# Designing a minibinder against a Phascolarctobacterium conserved domain protein

The target was a conserved domain protein from Phascolarctobacterium, possibly a single domain of it.

Target sequence: MSLTEQEKLGVMLFHKRNQLGLRQADVAKRIHMQTPTISTYECGVVKNITLATRIKIAQVLDLSLEEILYDSEKDCLKLRRLKE

Starting binder sequence: SFRNKFREKVKAVEKILDKLSFEEIDRFLEYDEEFEKEGEKIVASVPKSKRKIVRALLNLNAIASNIVLVVGDPDAAKLAKEIGDIIEEVIND

Here is the predicted structure of the unmutated complex.
């Protein structure tokens, strides 16, 4: 039932990216990464996304540090159920 | 509330952080195992109801500290101290 930290982050990134109408390739280009790398972050398979990468992605996706640093467990659970 | 104090400090840290280039952000300590271990000890020392906010405050403190380490920003140094004071308040509440 409980999502891991990387799964919670991945769900948040996916949701915000879609809210902004951005493709994974758009994010990858802005932070100089490959598109598949963004996909792995959103799927929650990368256990330790570096602090620098989290900050850069947050800036590209207009996510606040509050959203990144403070667990939004309720919202993550809703999004996971929809994806399932 | 402590959540409001956290939000206020987040906004202050974001304001400084927005001035940094991605090259400067890339210089943040990418692997700081000892800081993470020390932070987890602090989190474990408080009741479960306080752990989420304490962990969030510690992570914000780490960002402010990295800004100081990378660019020497005096406002970031002040924020790091203020965030530390808030952590103490939460622990002692």
């Amino acid at each position: 039932m409980s999502l891991t930290e990387q799964e919670k982050l991945g769900v948040m990134l996916f949701h915000k990216r879609n809210q902004l109408g951005l493709r994974q390739a758009d994010v990858a280009k802005r932070i100089h990464m490959q598109t598949p790398t963004i996909s792995t972050y959103e799927c929650g398979v990368v256990k330790n996304i570096t602090l620098a990468t989290r900050i850069k992605i947050a800036q590209v996706l207009d996510l606040s540090l509050e959203e990144i640093l403070y667990d939004s467990e309720k919202d993550c659970l809703k999004l996971r159920r929809l994806k399932e | 509330s402590f959540r409001n104090k956290f939000r206020e400090k987040v906004k202050a840290v974001e304001k400084i952080l927005d001035k940094l280039s991605f090259e400067e952000i890339d210089r943040f300590l990418e692997y700081d195992e000892e800081f993470e271990k020390e932070g987890e000890k602090i989190v474990a020392s408080v009741p479960k109801s306080k752990r989420k906010i304490v962990r969030a405050l510690l992570n914000l403190n780490a960002i402010a500290s990295n800004i100081v380490l990378v660019v020497g920003d005096p406002d970031a140094a002040k924020l790091a101290k203020e965030i530390g004071d808030i952590i103490e308040e939460v622990i002692n509440d």

All structures and outcomes below were predicted by computation, and none was tested in the laboratory.

## Binder helices 1 and 3 at target L65 and Y70

Step 1 made the mutation I53Y in helix 3 of the binder, where the isoleucine lay against target Y70. The predicted effect was neutral. The tyrosine also rested on target Y70, although the binder shifted on the target, and the larger ring apparently offered no advantage. The starting design remained the template, meaning the best design so far, on which each new mutation was made and against which it was judged.

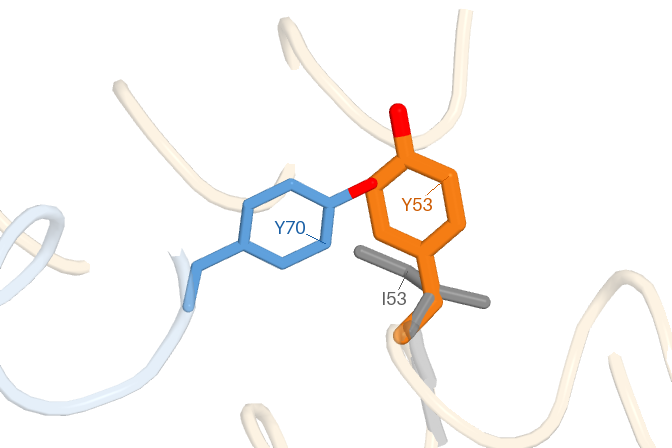
I53Y beside target Y70, with the old binder laid onto the new pose, the old side chain in gray, the new one in orange and the target residue in blue. Throughout, dashed lines are the polar contacts of just the one model drawn; the text goes by what most predictions agree on, which may be fewer bonds.

Step 2 introduced E14I in binder helix 1. The glutamate had leaned on target L65 and formed a hydrogen bond to its backbone. This mutation was predicted to destabilize the complex greatly. The variant could not be placed reliably on the target, so its contacts were unknown. An isoleucine side chain cannot form hydrogen bonds, and its branching near the backbone is less favorable in a helix; either property may have contributed.

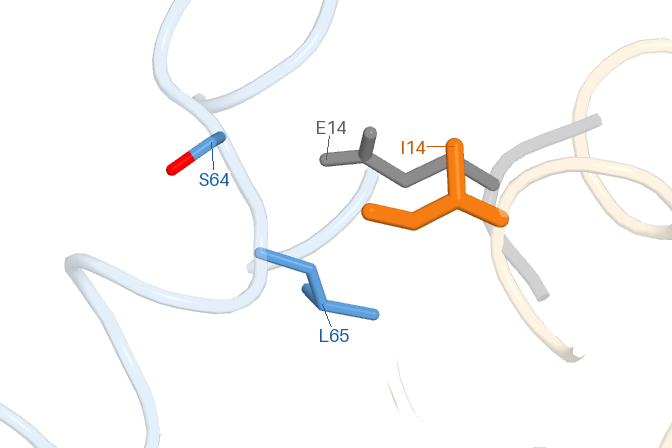
E14I shown with target S64 and L65.

In step 3, E14F put an aromatic ring in place of the same glutamate and its hydrogen bond to target L65. The predicted effect was strongly negative, and again no trustworthy arrangement emerged. Phenylalanine often packs well against leucine, so the result suggested that this site needed something besides hydrophobic surface.

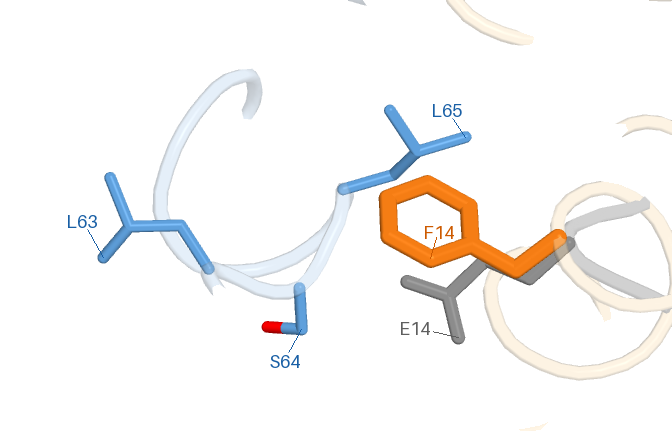
E14F near target L63, S64 and L65, with the variant laid onto the template's pose.

Step 4 returned to binder helix 3 with K52L. The lysine had touched target Y70 and D71 and was hydrogen bonded to the backbone of the latter. The mutation was predicted to be harmless but brought no gain, and the template kept its lysine. Leucine retained only the contact with target Y70, which implied that the link to D71 contributed little. Exposed hydrogen bonds often add little stability because water can substitute for them.

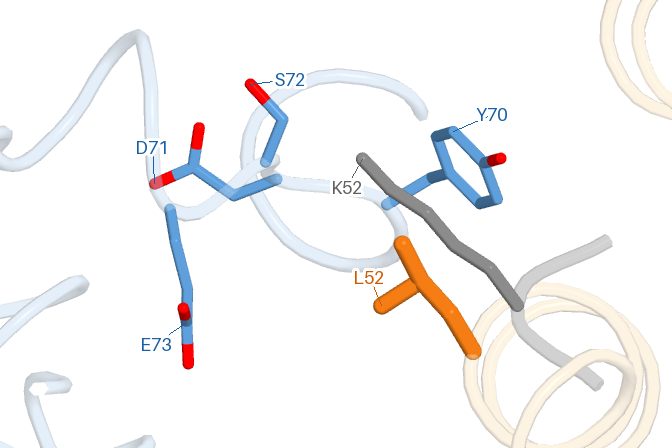
K52L shown with target Y70, D71, S72 and E73.

Step 5, E14W, placed the largest side chain where the binder's glutamate met target L65. It was predicted to be harmful, though less so than E14I or E14F, and its position on the target was likewise uncertain. Hydrophobic residues of quite different shapes had all fallen short of glutamate. A plausible inference was that its flexible, charged side chain suited the exposed target backbone here.

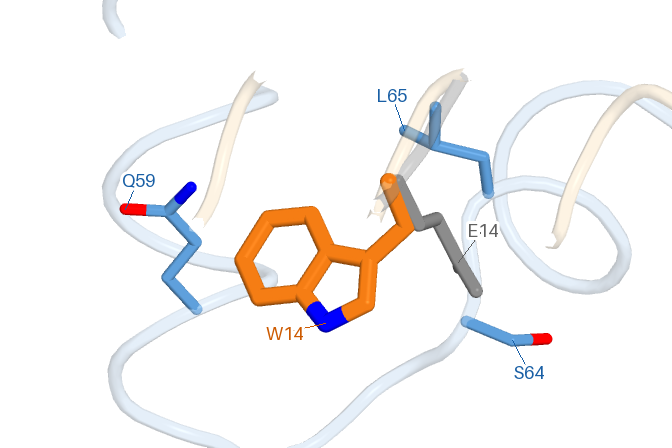
E14W near target Q59, S64 and L65, with the variant laid onto the template's pose.

## Binder helix 2 and the surface around target I55 and K56

Step 6 made S45K in binder helix 2, at a serine with no consistent contact with the target. The mutation was predicted to stabilize the complex, and the S45K design became the template. The lysine made no lasting contact either, so the interface did not explain the gain. Lysine favors helices more than serine does and adds a positive charge, but a role for either was only conjecture.

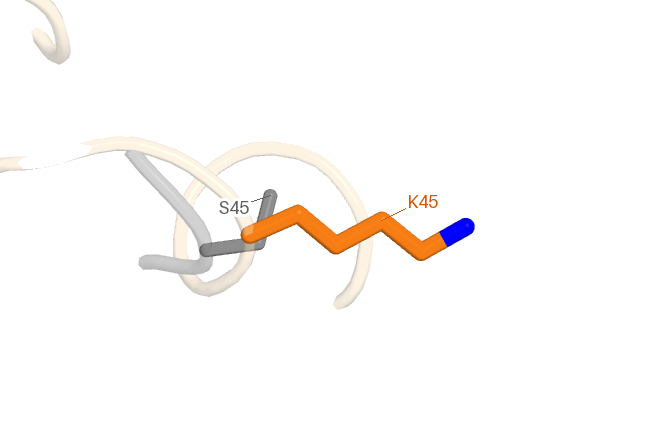
S45K on the binder, with no target residue near enough to be drawn.

Step 7 tested F22N, near the start of helix 2, where the phenylalanine rested on target K56. The predicted effect was negative. Asparagine found no stable partner, binder L17 left target I55, and binder I25 left target A52 and I55. Farther along the helix, binder L29 met target A52, while binder E36 touched target T50 and formed a hydrogen bond to the backbone of target L51. The ring had probably helped to seat the neighboring hydrophobic residues, and the new contacts did not appear to compensate.

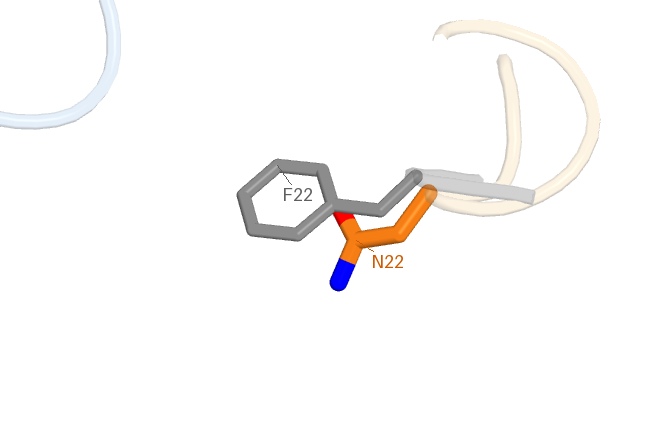
F22N with the old binder laid onto the new pose and no target residue within drawing range.

In step 8, L17Y replaced a leucine of binder helix 1 that packed against target I55. The change was predicted to destabilize the complex. Tyrosine contacted target I55 and L65 and made a hydrogen bond to the I55 backbone, and binder F22 reached target R30, I31 and Q59. However, binder I25 lost target A52 and I55, and binder E30 lost target T50. The larger residue may have won its own contacts by displacing helix 2, a reason to inspect the neighbors of any mutation.

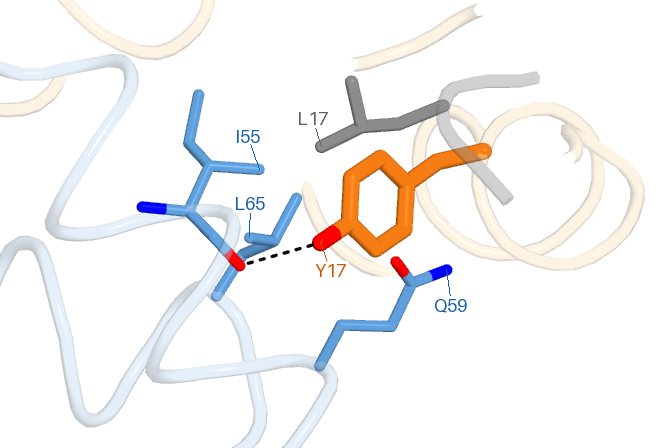
L17Y shown with target I55, Q59 and L65.

Step 9, F22Q, exchanged the ring lying on target K56 for an amide somewhat longer than asparagine. This was predicted to be harmful. Glutamine only grazed target Q59, and the binder moved: its E14, L17 and I25 lost contact with target S64, I55 and A52, respectively. Binder L29 now lay on target I55, and binder E36 again engaged target T50 and the L51 backbone. Extra length seemed to be no substitute for the ring's nonpolar face.

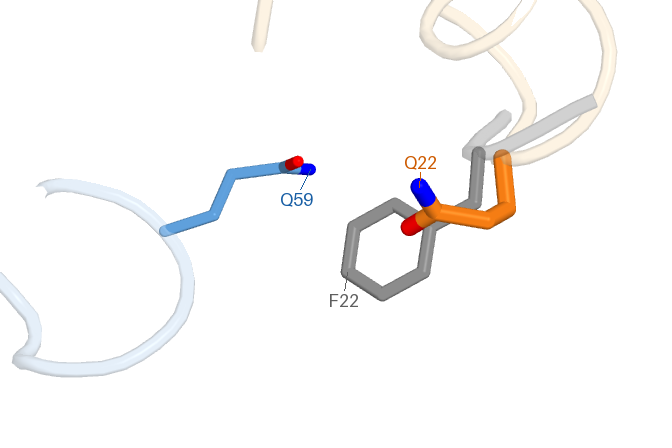
F22Q near target Q59, with the old binder laid onto the new pose.

Step 10 introduced I25Y at a binder isoleucine that sat against target A52 and I55. Its predicted effect was negative. The binder was repositioned, with the tyrosine against target Q59. Binder L17 came away from target I55, and target K56 lost both its packing with binder F22 and its salt bridge with binder D26. In exchange, binder L29 met target I55 and K56, and binder E36 bonded to the target L51 backbone. Tyrosine was probably too large for the space that isoleucine had filled.

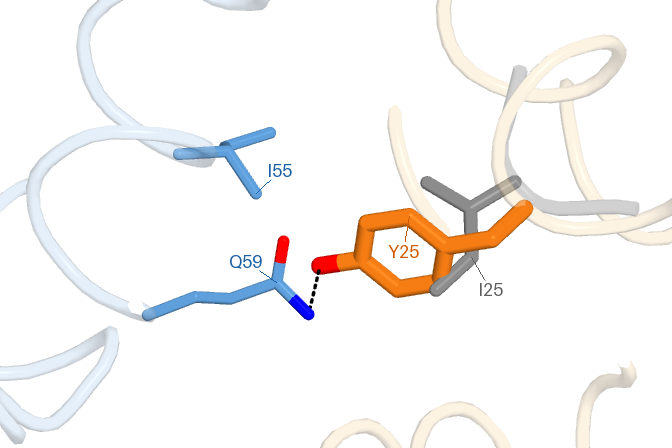
I25Y near target I55 and Q59, with the old binder laid onto the new pose.

In step 11, F22A reduced the side chain on target K56 to a methyl group. The complex was predicted to be destabilized. Alanine made no persistent contact, and the binder shifted, its L17 and I25 leaving target I55 and its I25 also leaving target A52. Binder L29, E33 and E36 picked up target I55, T50 and the L51 backbone, respectively. Since alanine is nonpolar and favors helices, the likeliest fault shared by all three replacements was the loss of a large hydrophobic surface.

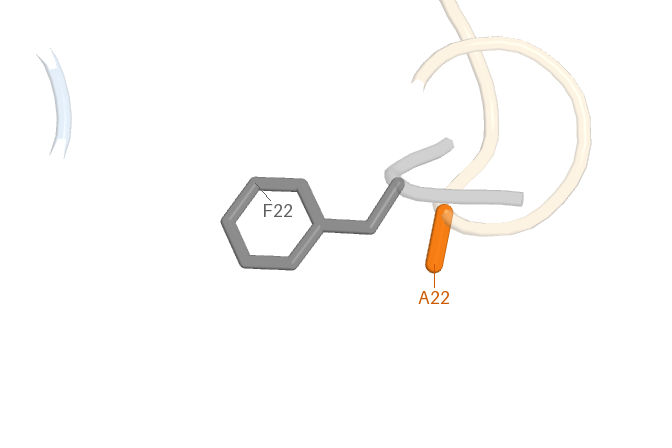
F22A with the old binder laid onto the new pose and no target residue close enough to show.

## The target surface around L65, L69 and Y70

Step 12 made I63Y in binder helix 3, where the isoleucine nestled among target L51, I55, L65 and L69. The mutation was predicted to be very harmful. No dependable placement was found, so no new contacts could be read. The likely cause was that a long, rigid ring with a polar tip fitted poorly in this aliphatic cluster.

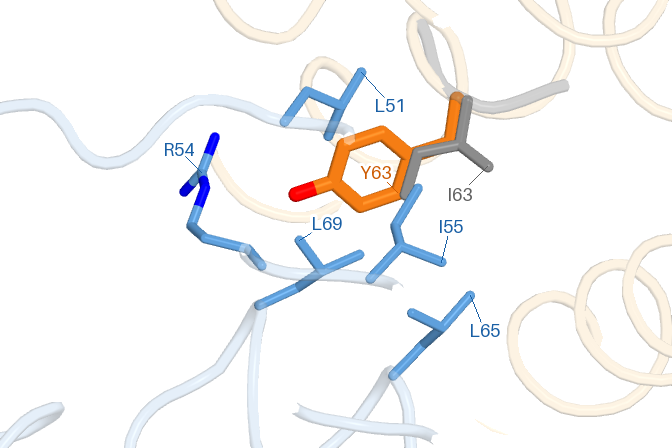
I63Y among target L51, R54, I55, L65 and L69, with the variant laid onto the template's pose.

Step 13, I53D, put a charge in place of the binder isoleucine on target Y70. It was predicted to be harmless, without improving on the template, and was not carried forward. Aspartate only brushed target Y70. Binder F22 gained target I31 and binder L29 gained target T50 and A52, while binder R7 and E30 stopped packing on target E66 and T50, respectively. With both tyrosine and aspartate tolerated, binder position 53 appeared to bear little of the load.

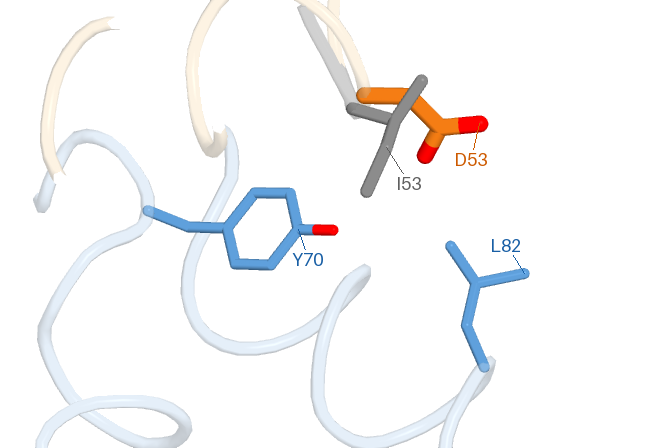
I53D near target Y70 and L82, with the old binder laid onto the new pose.

Step 14 tested V10L in binder helix 1, at a valine in contact with target L65 and E66. The predicted effect was negative. Leucine kept only target L65, and the binder's position changed. Binder R3 lost its salt bridge to target E66 and its packing on target Y70, and binder F6 lost target E66. The added bulk may have levered the start of helix 1 away from the target.

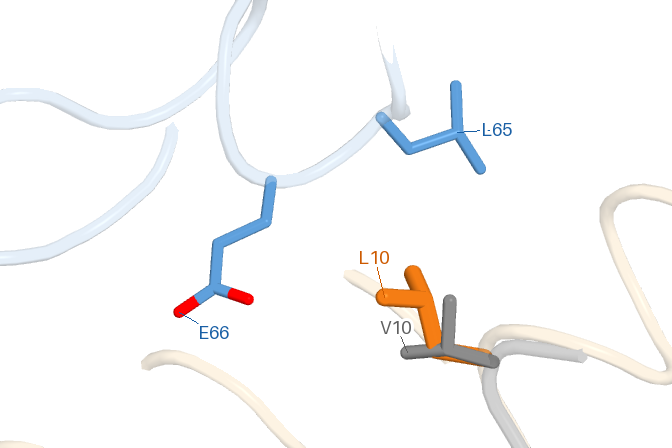
V10L near target L65 and E66, with the old binder laid onto the new pose.

## Binder helices 1 and 2 near target L51, Q59 and E66

In step 15, Y31M replaced a tyrosine of binder helix 2 that only skimmed target L51 and R54. It was predicted neither to stabilize nor to destabilize the complex appreciably, and the template was unchanged. Methionine had no regular contact with the target, so the ring's marginal contacts seemed dispensable.

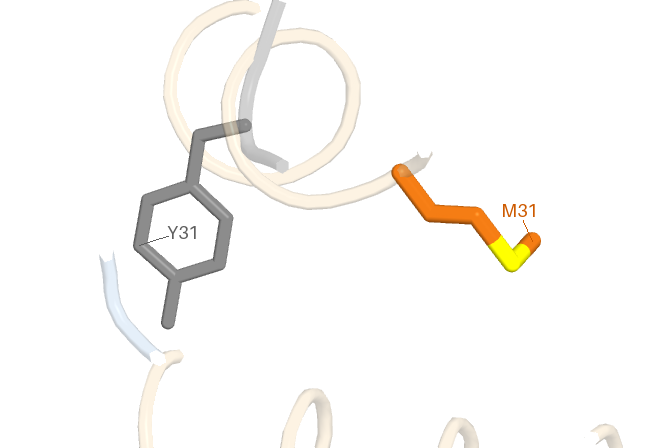
Y31M with the old binder laid onto the new pose and no target residue near enough to appear.

Step 16 made L29W at a binder leucine in light contact with target L51. This mutation was predicted to be harmful. Despite its size, tryptophan established no consistent contact. The contacts offered little explanation, although the bulky ring may have been hard to accommodate at this edge of the interface.

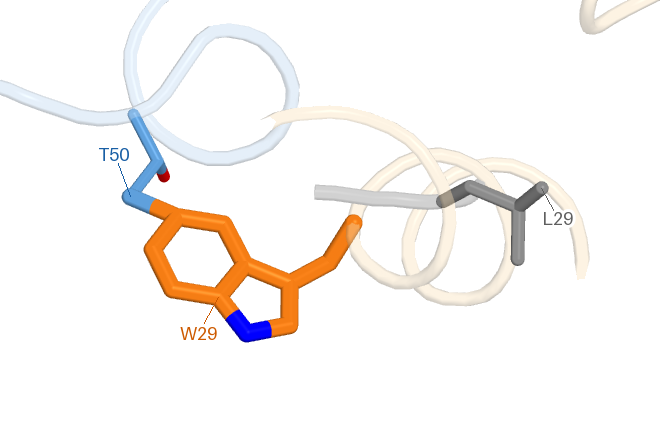
L29W near target T50, with the old binder laid onto the new pose.

Step 17 introduced D18L in binder helix 1, where the aspartate just reached target Q59. The predicted effect was strongly negative, and the variant had no well-defined position on the target. So faint a contact could not account for so large a loss. The aspartate may have mattered through its charge or by supporting the binder's own structure.

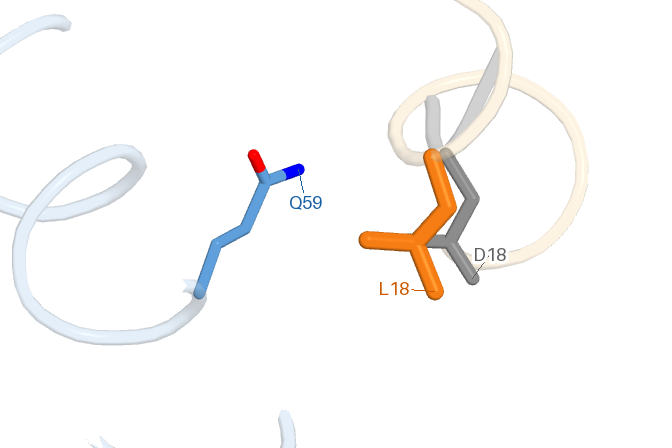
D18L near target Q59, with the variant laid onto the template's pose.

Step 18, V10A, shortened the binder valine that lay on target L65 and E66. It was predicted to be helpful, and V10A/S45K became the template. Alanine itself scarcely met those residues, but binder V13 gained target L65, binder F22 gained target Q59 and binder N59 gained target L51. Taken with V10L, this suggested a size preference: a smaller side chain probably let the surrounding surfaces settle together. Alanine's preference for helices may also have helped.

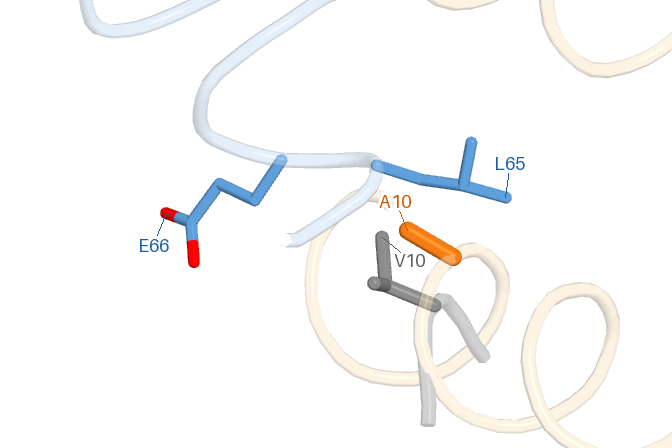
V10A shown with target L65 and E66.

Step 19 made L29D at the binder leucine, which in this template had no stable contact with the target. The predicted effect was positive, and the mutation joined the template. Aspartate packed against target T50 and formed a hydrogen bond to it, while binder F22 lost contact with target Q59 and V60. A short hydrogen bond acceptor probably suited the polar threonine better than either leucine or tryptophan had.

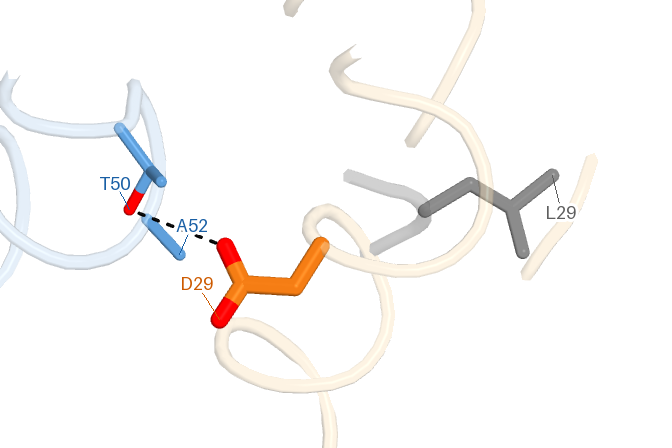
L29D shown with target T50 and A52.

## The whole interface

The best design was V10A/L29D/S45K. Together, these mutations were predicted to stabilize the complex greatly relative to the start, and the interface was modelled with confidence.

Final binder sequence: SFRNKFREKAKAVEKILDKLSFEEIDRFDEYDEEFEKEGEKIVAKVPKSKRKIVRALLNLNAIASNIVLVVGDPDAAKLAKEIGDIIEEVIND

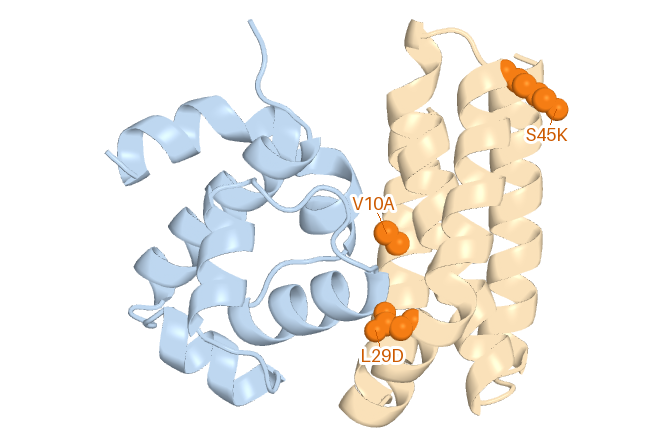
The final complex, with the target in pale blue, the binder in pale orange and the side chains of V10A/L29D/S45K as orange spheres.

The predictions favored a binder that covered target L51, I55, L65 and L69 with hydrophobic side chains of fitting size. Binder L17, I25 and I63 were each better as aliphatic residues than as tyrosine, and binder F22 was better on target K56 than any smaller residue tried. Binder F6, V13, F28, A56, N59 and L60 extended the packing. Salt bridges joined binder R3 to target E66 and D71, binder R7 to target E66, and binder D26 to target K56. These additional positions were never mutated, so their importance rested on the modelled structure alone.

Around that core, the predictions favored a small residue at binder position 10, aspartate at 29 facing target T50, and lysine at 45 away from the interface. They also favored keeping binder E14 and D18 acidic. In the final model E14 packed on target S64 and L65 without its original hydrogen bond, so that bond may not have been its whole contribution. Binder positions 31, 52 and 53 tolerated the replacements tried. The changes to avoid, as far as these predictions went, were hydrophobic residues at binder positions 14 and 18, removal of the ring at 22, and added bulk at 10, 17, 25, 29 or 63.